Biochemist: The target is methionine--tRNA ligase: MNNLQKNLTVSDFFKANINCGTIKKIEDFPEARNPSYKIWVDFGKELGIKQTAAQLTRVYSKNDLLGKQILAVTNFSSKRIAGFKSEFLTLGLDSDEGVVILQPERKVENGTRVY

The starting antibody Fv, numbered sequentially along each chain, is: VH: EVKLHQSGAELVNPGASVKISCKAPGYDLSFEEIEWVKQRPGHGLEWIGEIFAGSGTTNYNEKFKDKATFTADTSSNTAYMQLSSLTSDDSAVYYCAKELFRYWGQGTTVTVSS VL: DIELTQSPSSMYASLGERVTITCKASQDIDKALNWFQQKPGKSPKTLIYHASKLNDGVPSRFSGSGSGQDYSLIISSLEFEDMGIYYCLQNYDDSPTFGGGTKLELK

Backbone model:
């Protein structure tokens, strides 16, 4: 129950790998049931370039997103949807205009882990 | 026209290993997923597995997890499949494919003697 | 694994004839289905992807339709070079599977 999950441990938090990466490639994804982009994100040397579908079409054009840093959960089990495999979960916030991404306040090295 | 170029035919002894290469000239392998497929008469087409070359992530068909190993070298823009402990059942044509099976390599025939 | 059942397994057709080949999935695959042709001694050539989208360089006489579990490949007017084996393939989940094939021969 959500109300009973109030005392998160530091150990629990670090079960999620949350990393910064830079969007290197982005494509339309008309096959997706929900409006989405295909994105490829560089998470640095160790994690490499990973791909995902992300529901970012309401707030952002492709040119808006290309080259931006994002924050993502990189250790979720991946799943293939409409033939396209999602290797990470993009962190975002709901807004009246649609989903808004999370970014580092200043540029950081790709792969930097959130703590 | 998209072209995937695979390494040439192999004639090998039982128990040996073979390594098949797959190149996609004009494409940056770092953004590619590469699929591997086996074809034999009487067995149709079988998916062996895939590699996401940019991350090194691999997924194997359970039937082939102890037979096939995928690697990728993004600096040489080449994906590889190694087949180990070869038996006559491994004699087949092997294909690589990209972009969710939209484009296929020319195939590599592996013949395991005896 | 998602099973794909193709029908017919083989057929004869005349030049200019309309040909329909079907593929039935054991579950809803949400149009995650490709059709490809293979001629003897040749590599596969994908004709249709995502159930109905024509792949690059494929003649417009080829088309695909369907949704859910039921899919069709249509050749509007059969030509000599259309001989070969036609396969369906699903890429809906993490374990792609192939249909058994349909051998198409000219009368």
């Amino acid at each position: 129950m959500n109300n009973l999950q109030k005392n998160l441990t530091v150990s629990d938090f670090f079960k999620a790998n949350i990393n910064c990466g830079t969007i290197k490639k982005i494509e339309d994804f008309p096959e997706a049931r929900n409006p989405s982009y295909k994105i490829w994100v560089d998470f640095g040397k160790e994690l490499g370039i990973k791909q995902t579908a992300a529901q970012l079409t309401r707030v952002y054009s492709k040119n808006d997103l290309l080259g931006k840093q994002i924050l993502a959960v990189t250790n979720f089990s991946s799943k293939r949807i409409a033939g396209f495999k999602s290797e990470f979960l993009t962190l975002g916030l709901d807004s009246d205009e649609g989903v808004v991404i999370l970014q580092p306040e200043r540029k950081v090295e790709n792969g930097t882990r959130v703590y | 026209e998209v072209k995937l170029h695979q390494s040439g035919a192999e004639l090998v002894n039982p128990g040996a290993s073979v390594k098949i290469s797959c190149k996609a000239p004009g494409y940056d392998l770092s953004f590619e997923e590469i699929e591997w497929v086996k074809q034999r008469p009487g067995h149709g087409l079988e998916w062996i597995g895939e590699i996401f070359a940019g991350s090194g992530t691999t997924n194997y068909n359970e039937k082939f997890k102890d037979k096939a190993t995928f690697t990728a070298d993004t600096s040489s823009n080449t994906a590889y499949m190694q087949l180990s402990s070869l038996t006559s059942d491994d004699s087949a044509v092997y294909y690589c494919a990209k972009e969710l099976f939209r484009y296929w390599g020319q195939g590599t025939t592996v013949t395991v003697s005896s | 694994d998602i099973e794909l059942t193709q029908s017919p397994s083989s057929m004869y057709a005349s030049l200019g004839e309309r040909v329909t080949i079907t593929c039935k999935a054991s579950q809803d695959i949400d149009k995650a289905l490709n059709w490809f042709q293979q001629k003897p001694g040749k590599s596969p050539k994908t004709l249709i992807y995502h159930a109905s989208k024509l792949n690059d360089g494929v003649p417009s006489r080829f088309s695909g339709s369907g949704s859910g579990q039921d899919y069709s490949l249509i050749i509007s007017s059969l030509e000599f070079e259309d001989m070969g084996i036609y396969y369906c393939l699903q890429n809906y989940d993490d374990s792609p599977t192939f249909g058994g094939g349909t051998k198409l021969e000219l009368k």

Structural biologist: All the structures and binding outcomes here are computed predictions, and none comes from an assay.

Biochemist: Round 1 makes H:L100→E in CDR-H3 and L:A32→V in CDR-L1, with H: and L: marking the antibody's heavy and light chains and target residues left unprefixed. The leucine rests against G83, which the alanine only grazes. Does this weaken predicted binding?

Structural biologist: No, it strengthens it, and this becomes the working design. H:E100 forms a salt bridge with K38 and lies against G83 and F84, L:V32 meets A82, and L:N91 hydrogen-bonds to the G83 backbone. Together these probably outweigh a new like-charge approach between H:E99 and E27.

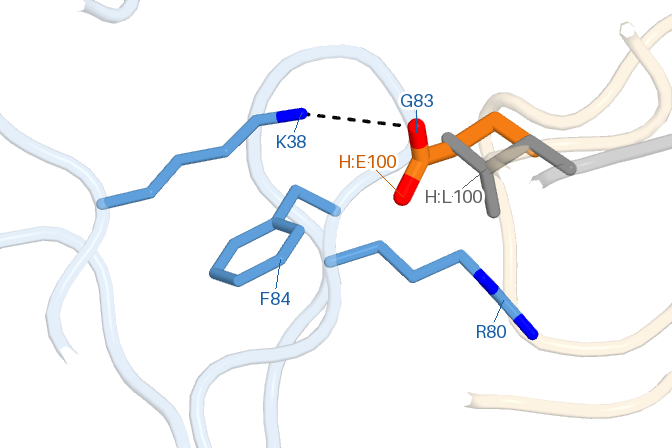
H:L100→E near K38, R80, G83 and F84, with the old side chain gray, the new one orange and target residues blue. In every panel, a dashed line is a polar contact in that particular model; the text counts only contacts that most of the models share.

Biochemist: Round 2 tries H:S30→Y in CDR-H1, where serine brushes I49, and L:D30→W in CDR-L1, where aspartate pairs with R33. Would the modelled complex be more or less stable?

Structural biologist: Far less stable. No reliable pose emerges, so I can only guess that the added bulk fits poorly.

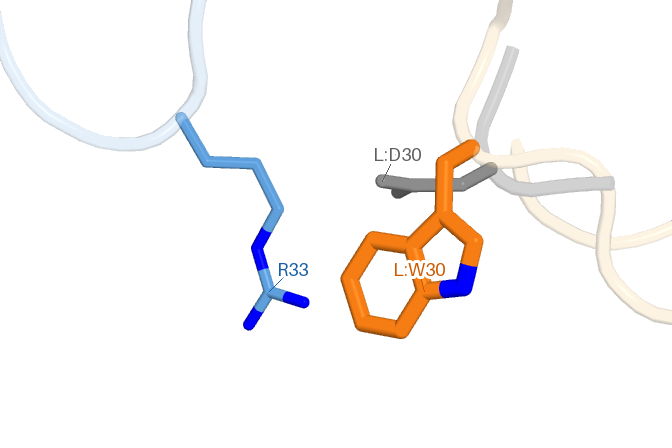
L:D30→W beside R33.

Biochemist: Round 3 has H:F52→L and L:K53→R, each in its chain's second CDR. The phenylalanine contacts Q51, K85 and E87, and the lysine contacts E31. Would you expect that to raise or lower binding?

Structural biologist: Raise it, most likely, so both replacements stay. Leucine keeps the same three neighbors, while arginine leans on P30 and hydrogen-bonds to its backbone. A smaller, nonaromatic side chain may fit better at H:52, though either edit could be responsible.

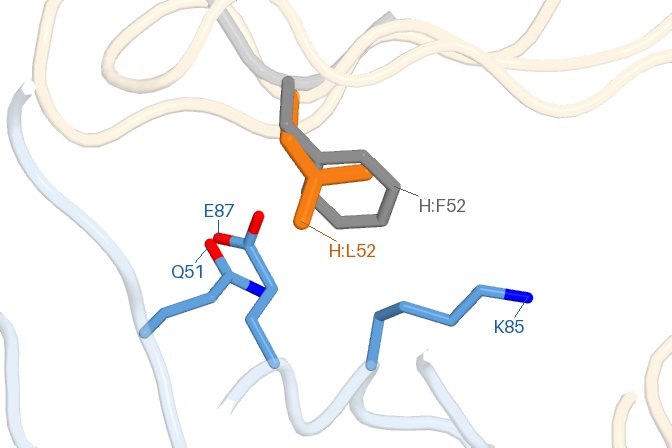
H:F52→L among Q51, K85 and E87.

Biochemist: Round 4 is H:F31→W with H:S55→Y. The phenylalanine nestles among K24, K25, W40 and I49, with a backbone hydrogen bond to W40. The serine bonds to I49, backbone to backbone, and to E87. Does predicted binding weaken?

Structural biologist: Yes, greatly, and the model finds no dependable pose. Both sites lie close against the target's strands, where larger rings may lack room.

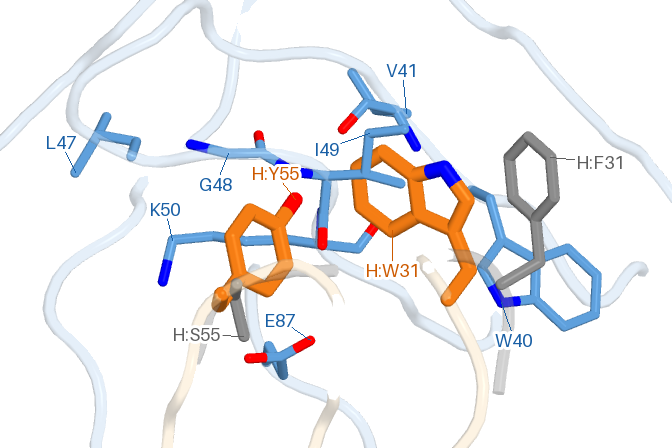
H:F31→W and H:S55→Y laid onto the earlier design's pose, near W40, I49 and E87.

Biochemist: Round 5 pairs H:L52→A, at the Q51, K85 and E87 patch, with L:D93→N in CDR-L3, whose backbone hydrogen-bonds to R80. Is the computed complex more or less stable?

Structural biologist: About equally stable, so the working design stands. Alanine only skims E87, and asparagine keeps the backbone bond. H:E33 gains a salt bridge to K85 as L:D94 loses one, which may even things out.

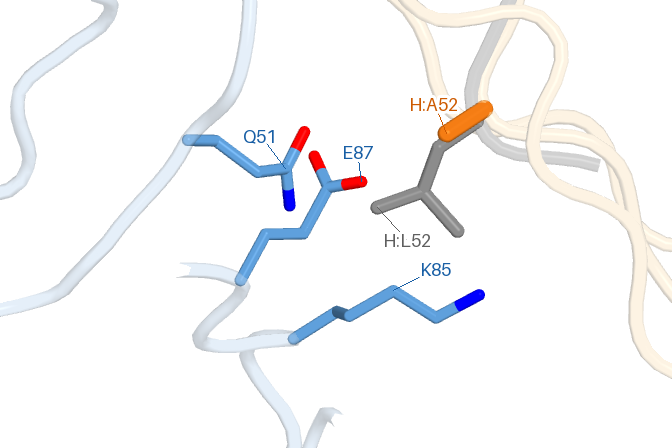
H:L52→A near Q51, K85 and E87.

Biochemist: Round 6 brings H:G54→A and H:S55→K in CDR-H2. Both original residues hydrogen-bond to the I49 backbone, and the serine also to E87. Should binding rise or fall?

Structural biologist: It is predicted to fall sharply. Alanine merely touches I49, lysine bonds to the E46 backbone instead, and H:T57 loses its bond to E87. The loop seems to lose its backbone pairing with the target strand.

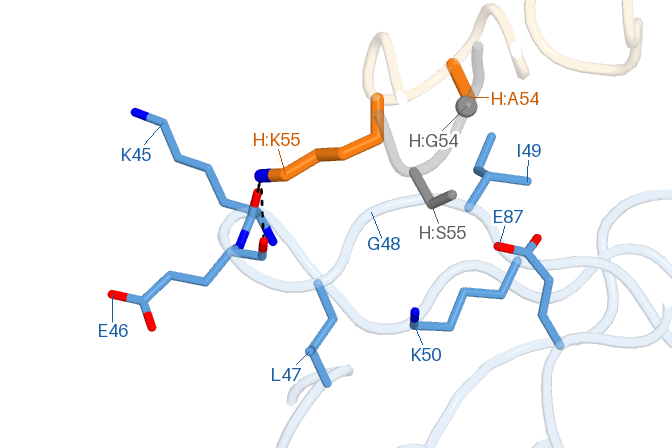
H:G54→A and H:S55→K near E46, I49 and E87.

Biochemist: In round 7, H:F31→M changes the ring beside K24, K25, W40 and I49, and H:G54→Y changes the glycine paired with I49. Is binding predicted to weaken?

Structural biologist: Yes, by a lot. Methionine retains only K25 and I49. Tyrosine lies against I49, but neither it nor H:S55 bonds to that backbone. Two likely anchors suffer together, so I cannot divide the blame.

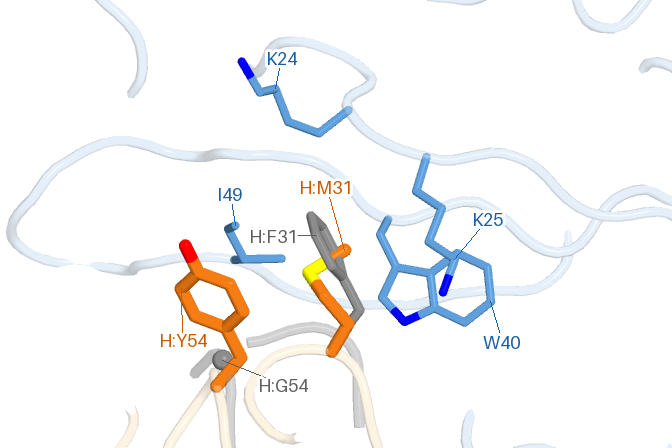
H:F31→M and H:G54→Y near K24, K25, W40 and I49.

Biochemist: Round 8 makes H:E100→S and L:D30→G. The glutamate pairs with K38 and touches G83 and F84, and the aspartate pairs with R33. What happens to predicted stability?

Structural biologist: It stays about the same, and we keep the working design. Both salt bridges go, leaving faint contact with G83 and R33. New H:E33 contacts with Q51 and K85 may compensate, or the bridges may contribute little, as is common for exposed ones.

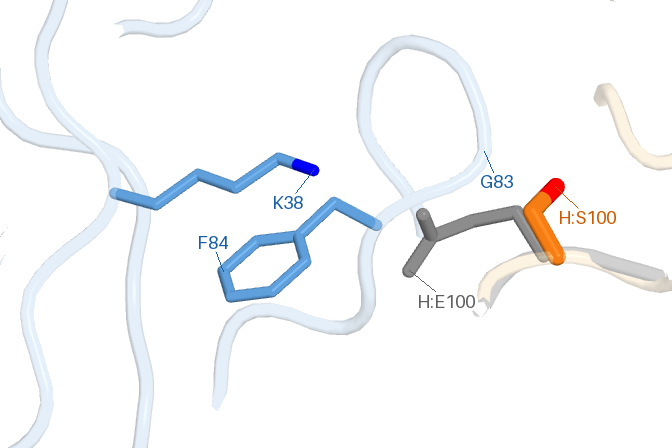
H:E100→S near K38, G83 and F84.

Biochemist: Round 9 tries H:S30→T, at the edge of I49, and H:G54→E, at the backbone pairing with it. Would expected binding go up or down?

Structural biologist: Far down. Both new side chains touch I49, but its backbone bonds to H:54 and H:55 disappear. Glycine can bend and approach in ways other residues cannot, which may be what this pairing requires.

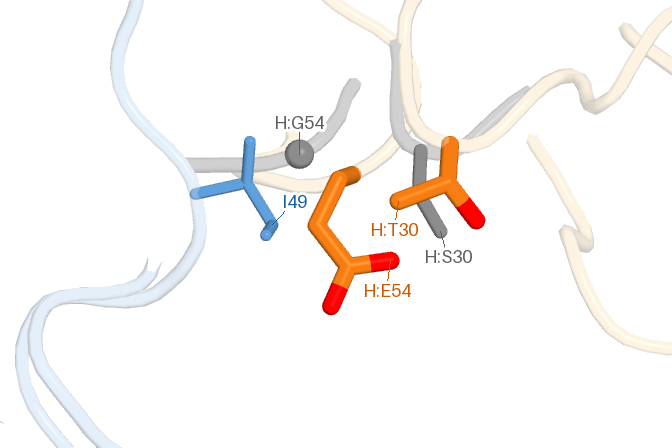
H:S30→T and H:G54→E beside I49.

Biochemist: Round 10 makes L:D93→W and L:D94→E. The first aspartate has a backbone bond to R80, and the second a salt bridge with K85. Does that weaken binding in the model?

Structural biologist: No, binding looks unaffected, and neither is kept. Tryptophan hardly reaches R80, and L:E94 takes over the backbone bond. This stretch of CDR-L3 appears adaptable.

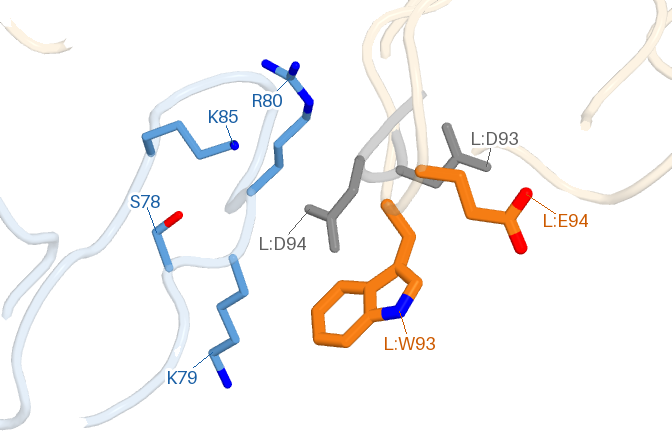
L:D93→W and L:D94→E near R80 and K85.

Biochemist: Round 11 combines H:T57→V and L:D94→G, where threonine hydrogen-bonds to E87 and aspartate pairs with K85. Would the predicted complex gain or lose stability?

Structural biologist: Neither, so the working design is unchanged. Both interactions vanish, as do the links from H:E35 and L:D93 to R80. The contacts don't explain this tolerance.

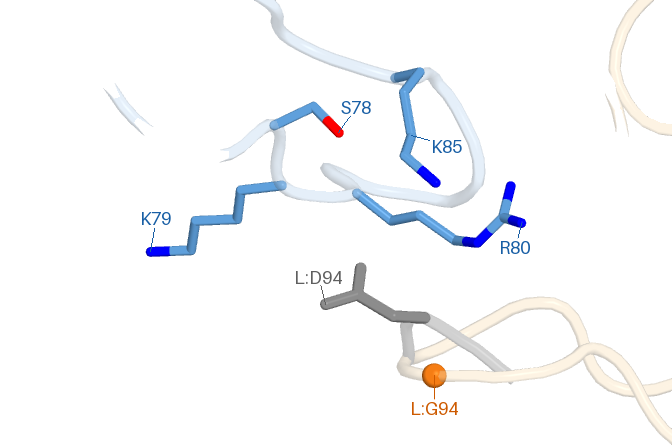
L:D94→G near R80 and K85.

Biochemist: Round 12 has H:E33→Y in CDR-H1 and H:N59→I in CDR-H2. The glutamate hydrogen-bonds to Q51 and pairs with R80, while the asparagine grazes S78 and K85. Is binding expected to rise or fall?

Structural biologist: Fall, and steeply. Tyrosine reaches Q51, K85 and E87 and bonds to E87, which H:T57 lets go. Isoleucine remains peripheral. The ring may crowd this patch, although it is not tested alone.

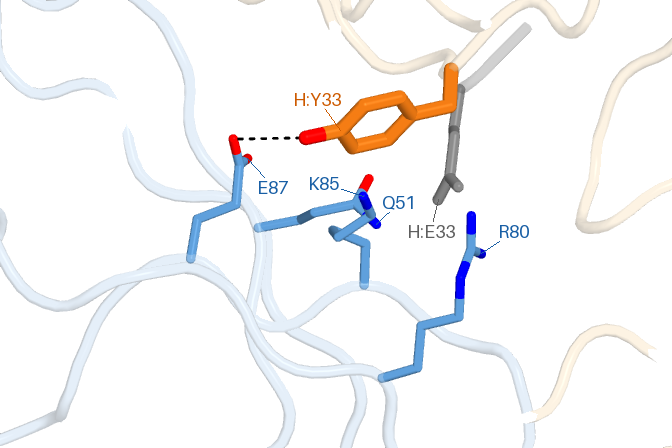
H:E33→Y among Q51, R80, K85 and E87.

Biochemist: Round 13 is H:L52→H, against Q51, K85 and E87, plus L:D30→Y, at the R33 salt bridge. Does modelled binding weaken?

Structural biologist: Yes, it does. Histidine hydrogen-bonds to Q51 and touches E87, while H:E33 loses its bonds to Q51 and R80. Tyrosine contacts R33 without pairing charges. A ring at H:52 may disturb its neighbors.

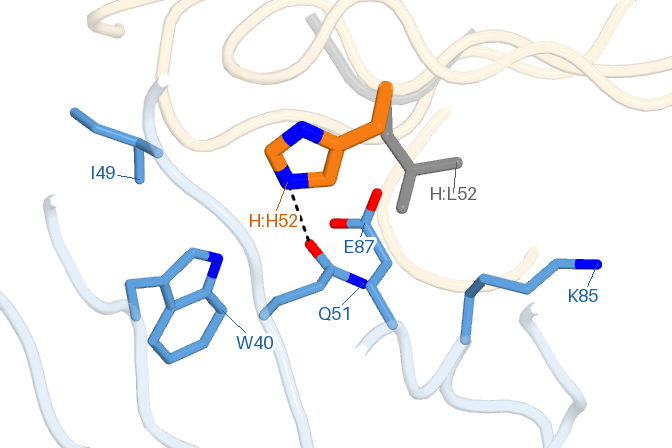
H:L52→H near Q51, K85 and E87.

Biochemist: Round 14 changes that same leucine with H:L52→Y and adds L:V32→H, where valine sits against A82. More or less stable, by prediction?

Structural biologist: Less stable. Tyrosine keeps Q51 and E87 but not K85. Histidine meets R80 and G83, and H:E100 loses contact with G83 and F84. Either ring may be too bulky for its site.

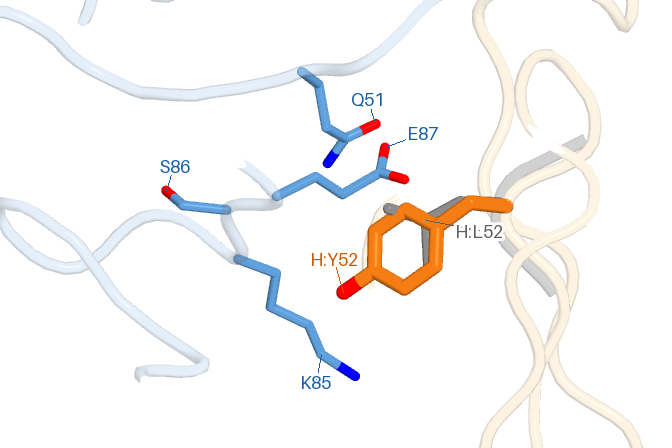
H:L52→Y near Q51, K85 and E87.

Biochemist: Round 15 makes H:E35→L in CDR-H1, where glutamate pairs with R80, and L:Y49→T, where a framework tyrosine rests on E31. Would that raise or lower expected binding?

Structural biologist: Neither, most likely, and both are set aside. Leucine scarcely meets R80, and threonine has no lasting target contact. L:R53 trades its P30 bond for an E31 salt bridge, and L:H50 switches its bond from E31 to A82, perhaps offsetting the losses.

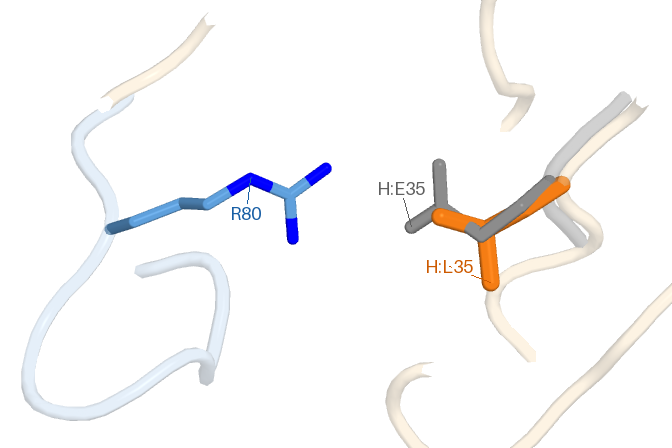
H:E35→L beside R80.

Biochemist: Round 16 pairs H:E33→V with L:P96→I in CDR-L3. The glutamate bonds to Q51 and R80, and the proline lies against R80. Does predicted binding weaken?

Structural biologist: No, it strengthens, and this becomes the working design. Valine only brushes Q51, isoleucine keeps the R80 contact, and L:D94 gains a salt bridge to R80. With H:E35 and H:E50 nearby, a compact neutral residue may relieve crowding among acids, though isoleucine could also be the cause.

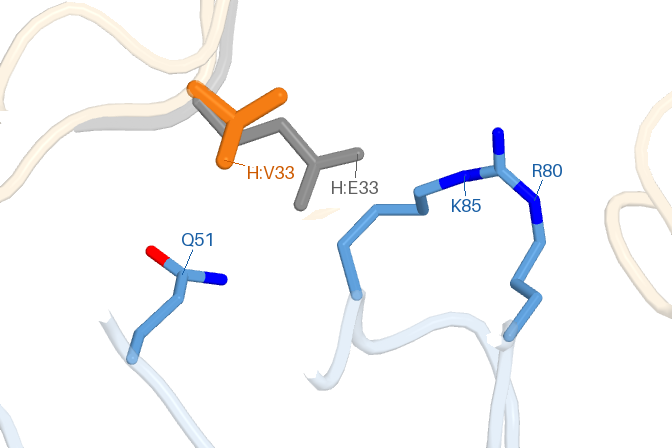
H:E33→V near Q51, R80 and K85.

Biochemist: Round 17 tries H:G54→A, at the I49 backbone pairing, with L:N91→V in CDR-L3, where asparagine lightly touches R80 and G83. Is the modelled complex more or less stable?

Structural biologist: Much less stable. Valine sits more snugly against R80 and G83, and alanine touches I49, but both backbone bonds to I49 are lost, even with H:S55 retained. Even a methyl group at H:54 seems too much.

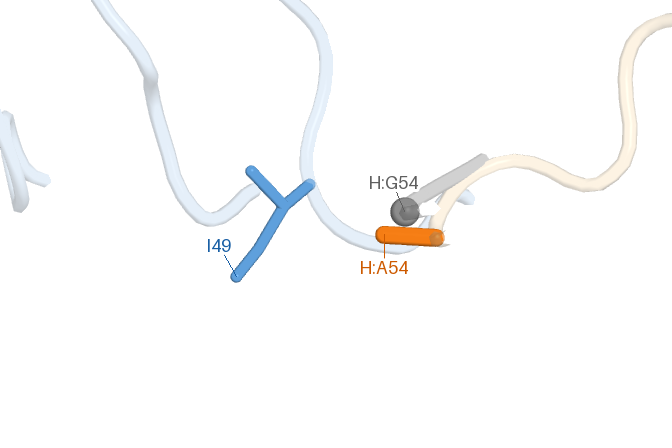
H:G54→A beside I49.

Biochemist: Which design comes out best overall?

Structural biologist: The one from round 16, carrying H:E33→V, H:F52→L, H:L100→E, L:A32→V, L:K53→R and L:P96→I. It is predicted to bind far better than the start, with a confidently modelled interface.

Its sequence is: VH: EVKLHQSGAELVNPGASVKISCKAPGYDLSFEVIEWVKQRPGHGLEWIGEILAGSGTTNYNEKFKDKATFTADTSSNTAYMQLSSLTSDDSAVYYCAKEEFRYWGQGTTVTVSS VL: DIELTQSPSSMYASLGERVTITCKASQDIDKVLNWFQQKPGKSPKTLIYHASRLNDGVPSRFSGSGSGQDYSLIISSLEFEDMGIYYCLQNYDDSITFGGGTKLELK

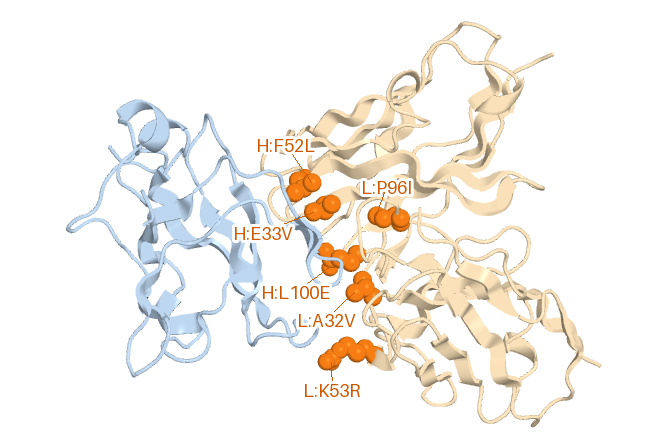
The final complex, with the target pale blue, the binder pale orange and side chains that differ from the start as orange spheres.

Biochemist: So what does this target want from a binder?

Structural biologist: The predictions favor keeping H:G54 and H:S55 paired with the I49 backbone, and H:F31 among K24, K25, W40 and I49. Every variant altering these fares far worse, although replacements always come in pairs, and the evidence is strongest for the glycine.

They also favor compact aliphatic side chains at H:33, H:52 and L:32, with isoleucine at L:96 against R80 and arginine at L:53 against P30. Acids complement the target's basic residues: H:E50 and L:D94 face R80 and K85, H:E100 faces K38, and L:D30 faces R33. The last three can be lost with little predicted cost, so the salt bridges appear secondary to the backbone fit.

Above all, the predictions argue against any side chain at H:54, and they disfavor rings at H:30, H:33, H:52, H:55, L:30 and L:32.